Editing a nanobody against a phage associated protein

The surface covered by this nanobody, on a phage associated protein from Pseudomonadota, took in exposed parts of several strands, one face of a helix and the neighbouring loops. It offered a mixture of backbone groups, polar and charged side chains, and aromatic and aliphatic patches.

The target sequence was: MQVLLGEDFKRALKNYPKEDRRKIAEFIAHVQQNGLSGLPGRNKSSDNVPADDPQWLEKVRFAQRHNLWHYHIGIPKYNGGRYGDLTSAYILHYTLCDGFIKIIGFDRHPPFILPDIPK

The starting nanobody was: EVQLVESGGGVVQPGGSLRLSCAASGFTIRDYNLYWYRQAAGIERELIARIGVDGEAGYVDSVKGRFTISRDNSENTMYLQMNSLRAEDTGLYYCAARPPQIRRRPPGDYWGQGTLVTVSS

Co-folded model of the target and the binder:
């Protein structure tokens, strides 16, 4: 599966700590070789918004329009769970497309905040 | 092969009721969030209702209190009960399924072909 980097994310990546860049590179290599299967971290659709969220509809529409997902990258470390559902303080935001993903953000979780979509 | 097939559409008078079904084959709906969309002529397809894997339902304001989404995992079928129908509810109704999380296989959206609902006197 191809992996693309959004321009803003690509630019920001230069300023991340070396250890974080290494983990992101390992994620990219895994997806290139195996797709989205066999990853240790939780990988959720960003349209999976709780029904009691006061902005439920807007968030679901936005996430679906852009096919947004977020992946727990193990930064700074995995905090618990089972393999395939491990959580971490930081996540990668990405769009899922036919035959590729585009990584567009790196952010804390919680809070759950949908990323801006760069053109 | 994966399929979603809608049924139950038809012509109904204002104030009437219809029950739409969305039958799945080739996969089990148990692990999917399920959605109903509506498309009126000349308008983009719009989300109107969602039911999560946990059974929690959400609705857009224009149908809240009139429409009820439900799922029956044992029958591999989702439903939309539509009451107090109005002319503006006329349109092509689509069901869709999306996994909320990736575990074993790549995610994909599944869509039905649509069932037509016409509300006219």
């Amino acid at each position: 599966m191809q992996v693309l980097l959004g321009e803003d994310f690509k630019r920001a990546l230069k300023n991340y700590p070396k250890e974080d860049r290494r983990k992101i590179a390992e994620f990219i290599a895994h997806v290139q070789q195996n797709g989205l299967s066999g990853l240790p971290g939780r990988n959720k659709s960003s349209d999976n918004v709780p029904a009691d969220d006061p902005q439920w509809l807007e968030k679901v529409r936005f996430a679906q329009r852009h096919n947004l997902w977020h992946y727990h990258i193990g930064i700074p470390k995995y905090n618990g769970g089972r393999y395939g559902d491990l959580t971490s303080a930081y996540i990668l935001h990405y769009t899922l497309c036919d035959g590729f993903i585009k990584i567009i953000g790196f952010d804390r979780h919680p809070p759950f905040i949908l990323p801006d979509i760069p053109k | 092969e994966v399929q979603l097939v809608e049924s139950g559409g038809g012509v109904v008078q204002p104030g009437g009721s219809l029950r739409l079904s969305c039958a799945a084959s080739g996969f089990t709906i148990r692990d999917y969030n399920l959605y109903w969309y509506r498309q009126a002529a000349g308008i983009e397809r719009e989300l109107i209702a969602r039911i999560g894997v946990d059974g929690e339902a959400g609705y857009v304001d224009s149908v809240k209190g009139r429409f009820t989404i439900s799922r029956d995992n044992s029958e591999n079928t989702m439903y939309l009960q539509m009451n107090s129908l109005r002319a503006e509810d006329t349109g092509l109704y689509y069901c869709a399924a999306r996994p909320p999380q990736i575990r074993r296989r790549p995610p994909g959206d599944y869509w039905g072909q649509g069932t037509l609902v016409t509300v006219s006197s």

All structures and binding effects described here were computed, not observed. Numbering runs sequentially along each chain, without an antibody scheme.

At the start, the binder's CDR3 ran alongside target N43 to S45, CDR1 met target D47 and N48, and CDR2 and the framework reached the helix carrying target W56. Each candidate made one edit to the parent sequence, meaning the best design up to that point.

We begin in CDR1 with N33G, which made the modelled interaction much weaker. The asparagine had hydrogen-bonded to target N48. Glycine made no lasting contact, and binder P100 also lost its packing against N48. The missing side chain probably accounted for part of the loss, and a more flexible backbone may have added to it.

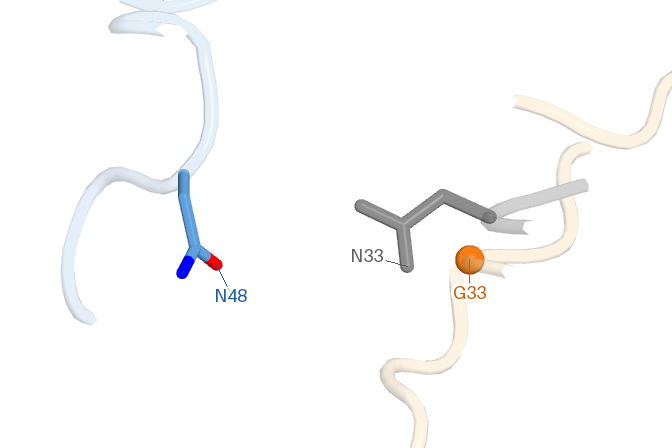
N33G is shown near target N48, with the old side chain in gray, the new residue in orange and the target in blue. Only one of the repeated predictions is pictured each time, with dashes for its possible hydrogen bonds; the text goes by what most predictions agree on, which may be fewer bonds.

With P100V in CDR3, the modelled interaction got stronger, and this candidate became the parent sequence. Valine kept the backbone hydrogen bond to target S45 but gave up proline's packing against N48. Binder R98 and P99 settled against target Q64 and W69 respectively, while binder L47 left target V60 and R98 lost its hydrogen bond to target N67. Valine favors an extended backbone, which may have suited pairing with the target strand.

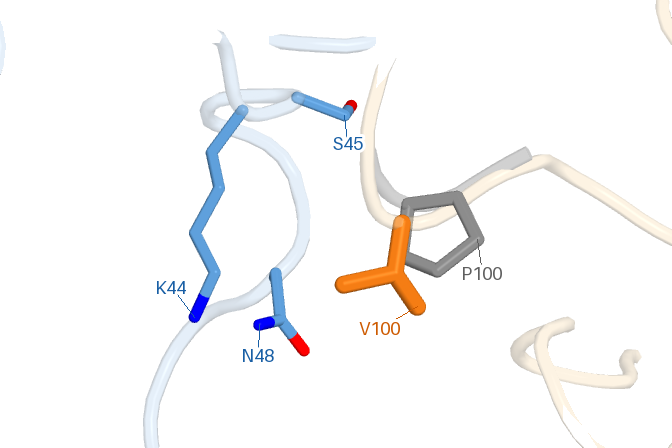
P100V is shown with target K44, S45 and N48.

Further along CDR3, I102Q weakened the modelled interaction and was dropped. Like isoleucine, glutamine lay against target L36, N43 and W69 and paired with the N43 backbone, and binder R98 even regained its bond to target N67. The likely cost was chemical: a polar amide is a poor substitute for hydrocarbon between a leucine and a tryptophan.

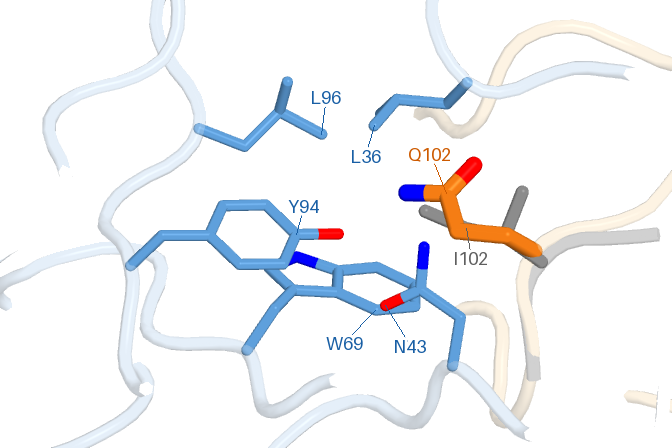
I102Q is shown among target L36, N43, W69, Y94 and L96.

The CDR3 edit P99A left the modelled interaction about the same, so the parent sequence stood. Proline had rested against target W69, whereas alanine only grazed W69 and S45. The bond from binder R98 to target N67 returned, perhaps offsetting the lost packing.

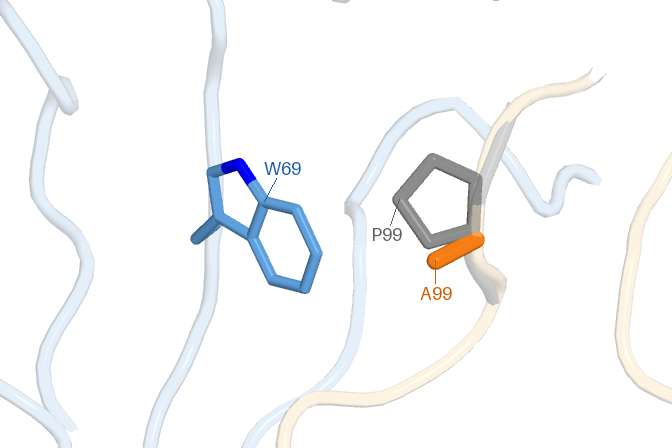
P99A is shown beside target W69.

In CDR2, E56D made no appreciable difference to the modelled interaction and was not kept. The shorter acid retained contact with target A51 and added a hydrogen bond to its backbone. Such a bond may gain little when it replaces bonds to water.

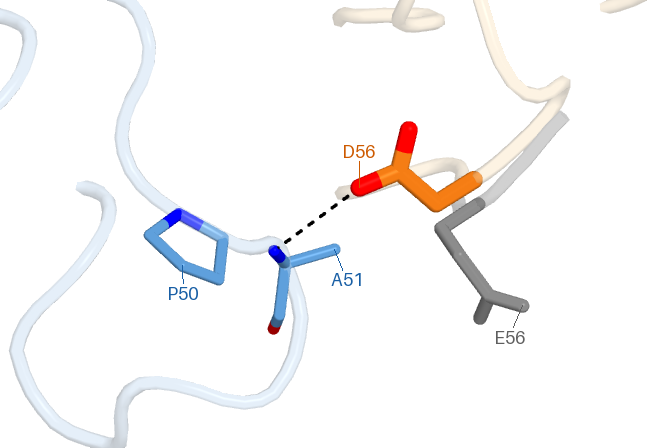
E56D is shown with target P50 and A51.

Back in CDR1, the modelled interaction got weaker with N33L, and asparagine stayed. Leucine leaned against target D47 and N48 but could not form the hydrogen bond to N48. Together with the glycine result, this suggested that bulk replaced only part of what asparagine offered this polar loop.

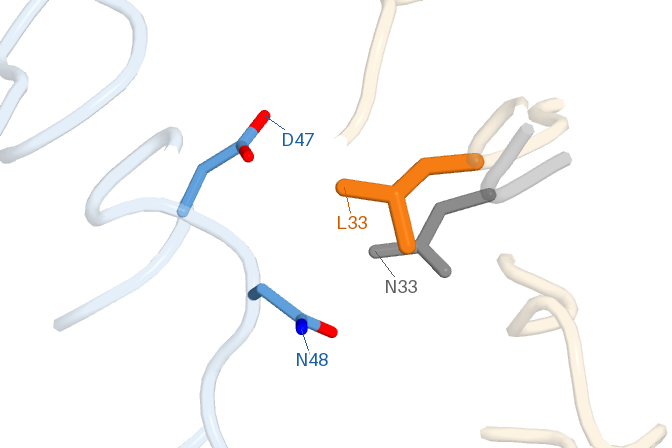
N33L is shown with target D47 and N48.

The candidate carrying P99L in CDR3 had a stronger modelled interaction and became the parent sequence, with V100 retained. Leucine only brushed target S45 and W69, where proline had sat against W69, so any benefit was probably indirect. Binder R98 recovered its bond to target N67, binder R103 formed a salt bridge with target D85, and binder P107 reached target L96, although the backbone of binder R104 let go of target S37. Leucine may have helped the loop settle differently; the alanine result suggested that removing proline was not enough.

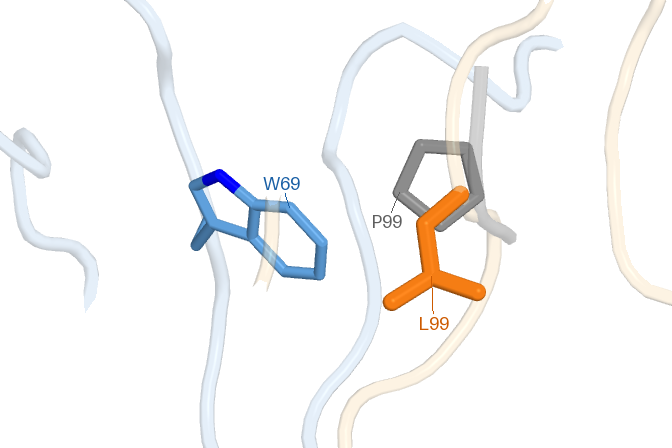
P99L is shown beside target W69.

P106E, also in CDR3, left the modelled interaction essentially unchanged and was set aside. Neither residue held a lasting contact with the target. A backbone hydrogen bond appeared between binder R103 and target G38, without evident benefit.

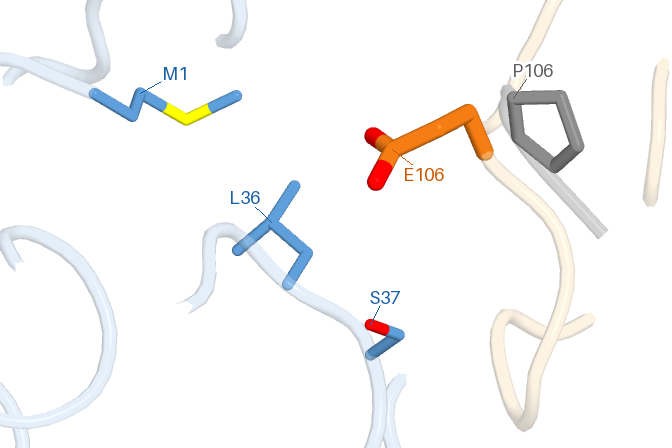
P106E is shown with target M1, L36 and S37.

With R103I in the same loop, the modelled interaction held level, and the parent sequence kept arginine. The packing and salt bridge with target D85 gave way to a backbone hydrogen bond with target G38. Either the exchange was even or the salt bridge had contributed little.

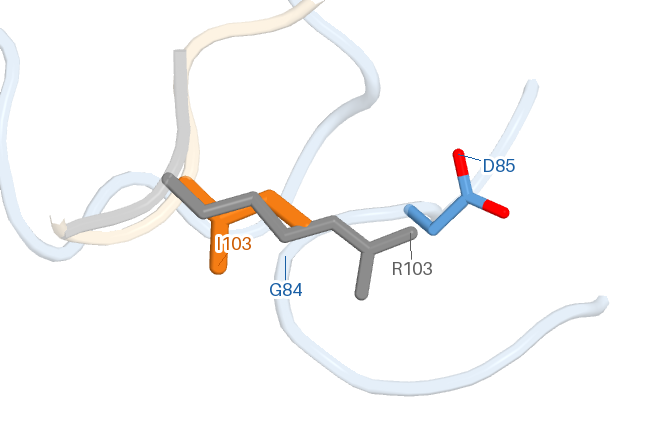
R103I is shown with target G84 and D85.

The nearby edit Q101Y produced a comparable modelled interaction and was not carried forward. Glutamine had lain against target K44 and hydrogen-bonded to D85. Tyrosine lost that bond but lay along target R42 and K44, and binder V100 also met K44. Aromatic rings sit well against long basic side chains, which may have balanced the loss.

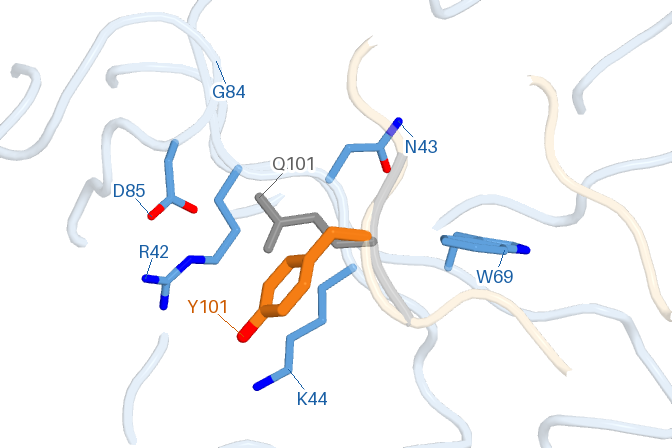
Q101Y is shown with target R42, N43, K44, W69, G84 and D85.

G58E in CDR2 neither strengthened nor weakened the modelled interaction noticeably, so glycine remained. It had scarcely reached target W56, whereas glutamate contacted both A51 and W56, and binder L47 returned to target V60. There was evidently room for a side chain, but filling it brought no predicted gain.

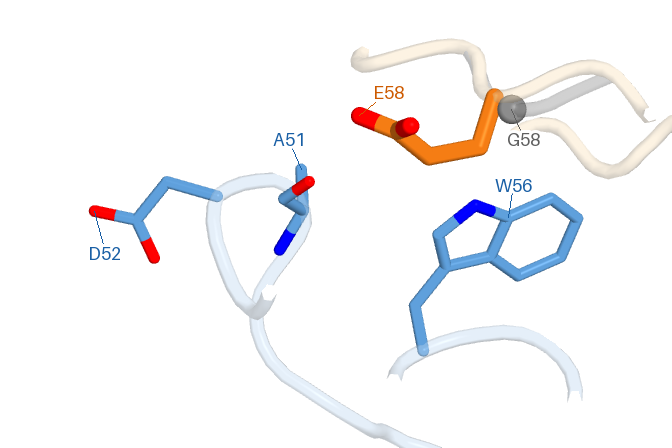
G58E is shown with target A51, D52 and W56.

For Q101F in CDR3, the modelled interaction was about that of the parent sequence, which stayed in place. Phenylalanine traded the bond to target D85 for contact spanning R42 and K44, and binder V100 again met K44. The resemblance to tyrosine suggested that the hydroxyl had mattered little.

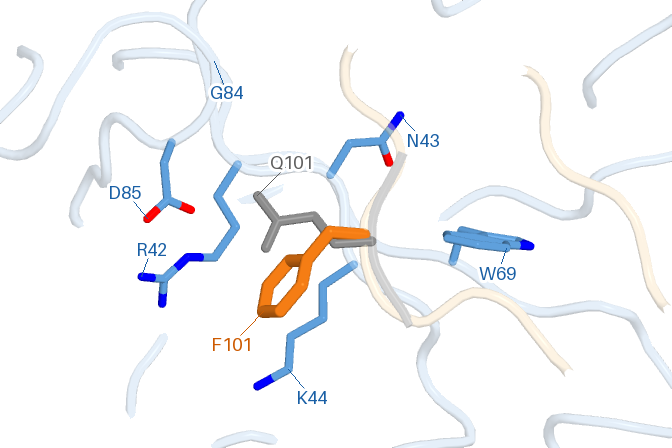
Q101F is shown with target R42, N43, K44, W69, G84 and D85.

The CDR3 edit L99H made the modelled interaction far weaker and was discarded. Histidine, like leucine, only skimmed target S45 and W69, while the backbones of binder R103 and R104 gained hydrogen bonds to target G38 and S37. These contacts did not explain the loss. Possibly a rigid, polar ring fitted poorly within the loop.

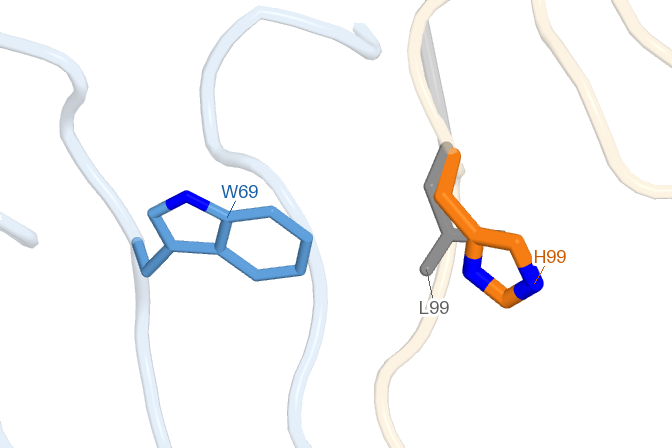
L99H is shown beside target W69.

One position earlier, R98Y left the modelled interaction much as it was and was not adopted. Tyrosine preserved the packing against target D47 and Q64 but lost the salt bridge to D47 and the hydrogen bond to N67. Binder Y35 gained contact with target V60. Covering this patch may have mattered more than matching its charge.

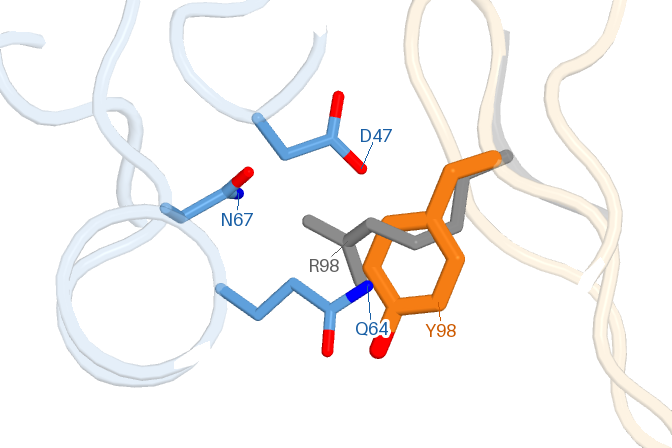
R98Y is shown with target D47, Q64 and N67.

With G58F in CDR2, the modelled interaction stayed about even, and the parent sequence was retained. Where glycine had hardly touched target W56, the ring spread over P50, A51 and W56, and binder R50 gained a hydrogen bond to target N48. As with glutamate, more contact did not mean better predicted binding.

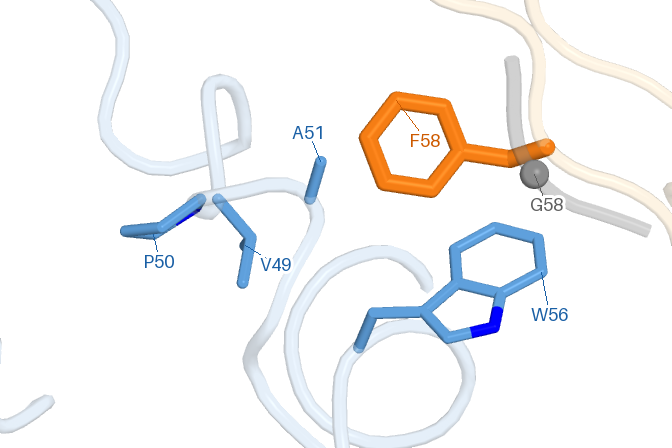
G58F is shown with target V49, P50, A51 and W56.

In CDR3, R103W brought no real change in the modelled interaction and was left out. Tryptophan gave up the salt bridge to target D85, stretched along target R82 to D85 and hydrogen-bonded to the Y83 backbone. Binder R104 came close to target R82, and repulsion between these positive charges may have offset some of the new contact.

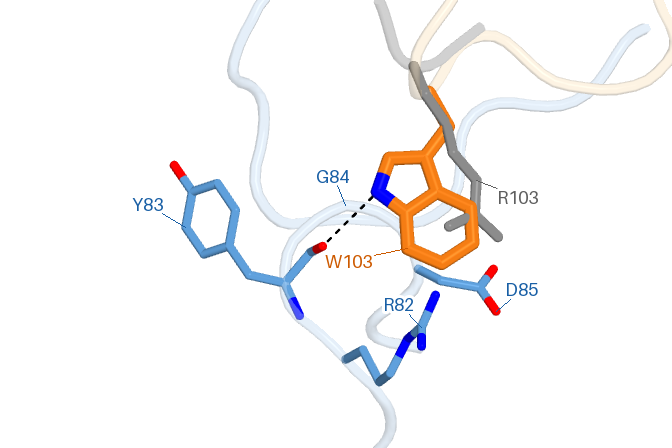
R103W is shown with target R82, Y83, G84 and D85.

The best design overall therefore carried P100V and P99L. Its modelled interaction was much stronger than the starting nanobody's, and its interface was predicted with confidence.

Its sequence was: EVQLVESGGGVVQPGGSLRLSCAASGFTIRDYNLYWYRQAAGIERELIARIGVDGEAGYVDSVKGRFTISRDNSENTMYLQMNSLRAEDTGLYYCAARLVQIRRRPPGDYWGQGTLVTVSS

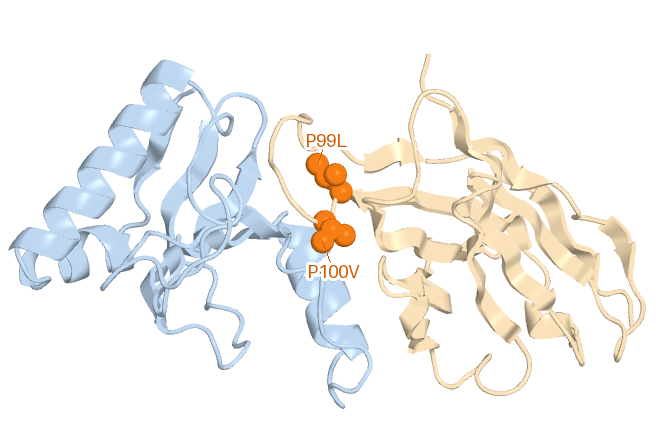
The final complex is shown with the target in pale blue, the binder in pale orange and the side chains from P99L and P100V as orange spheres.

So what did this target want from a binder? The predictions favored a CDR3 paired with the target backbone, through binder V100 at target S45 and binder I102 at target N43. They favored aliphatic side chains there: leucine at 99 and valine at 100 over proline, and isoleucine at 102 against target L36 and W69. The target's D47 to V49 loop was met by hydrogen bonds from binder N33, Y35 and R50, with asparagine preferred at 33. Binder Y37, L47, R50 and V60 covered the helix, and P107 lay against target W69 and L96, though none of these, nor Y35, was varied.

The predictions argued against glycine or leucine at binder position 33, glutamine at 102 and especially histidine at 99. Positions 56, 58, 98, 101, 103 and 106 tolerated the replacements tried, but extra contacts there earned nothing. On balance, the predictions favored preserving the polar match at target N48 and keeping the strand-pairing segment of CDR3 aliphatic at 99, 100 and 102.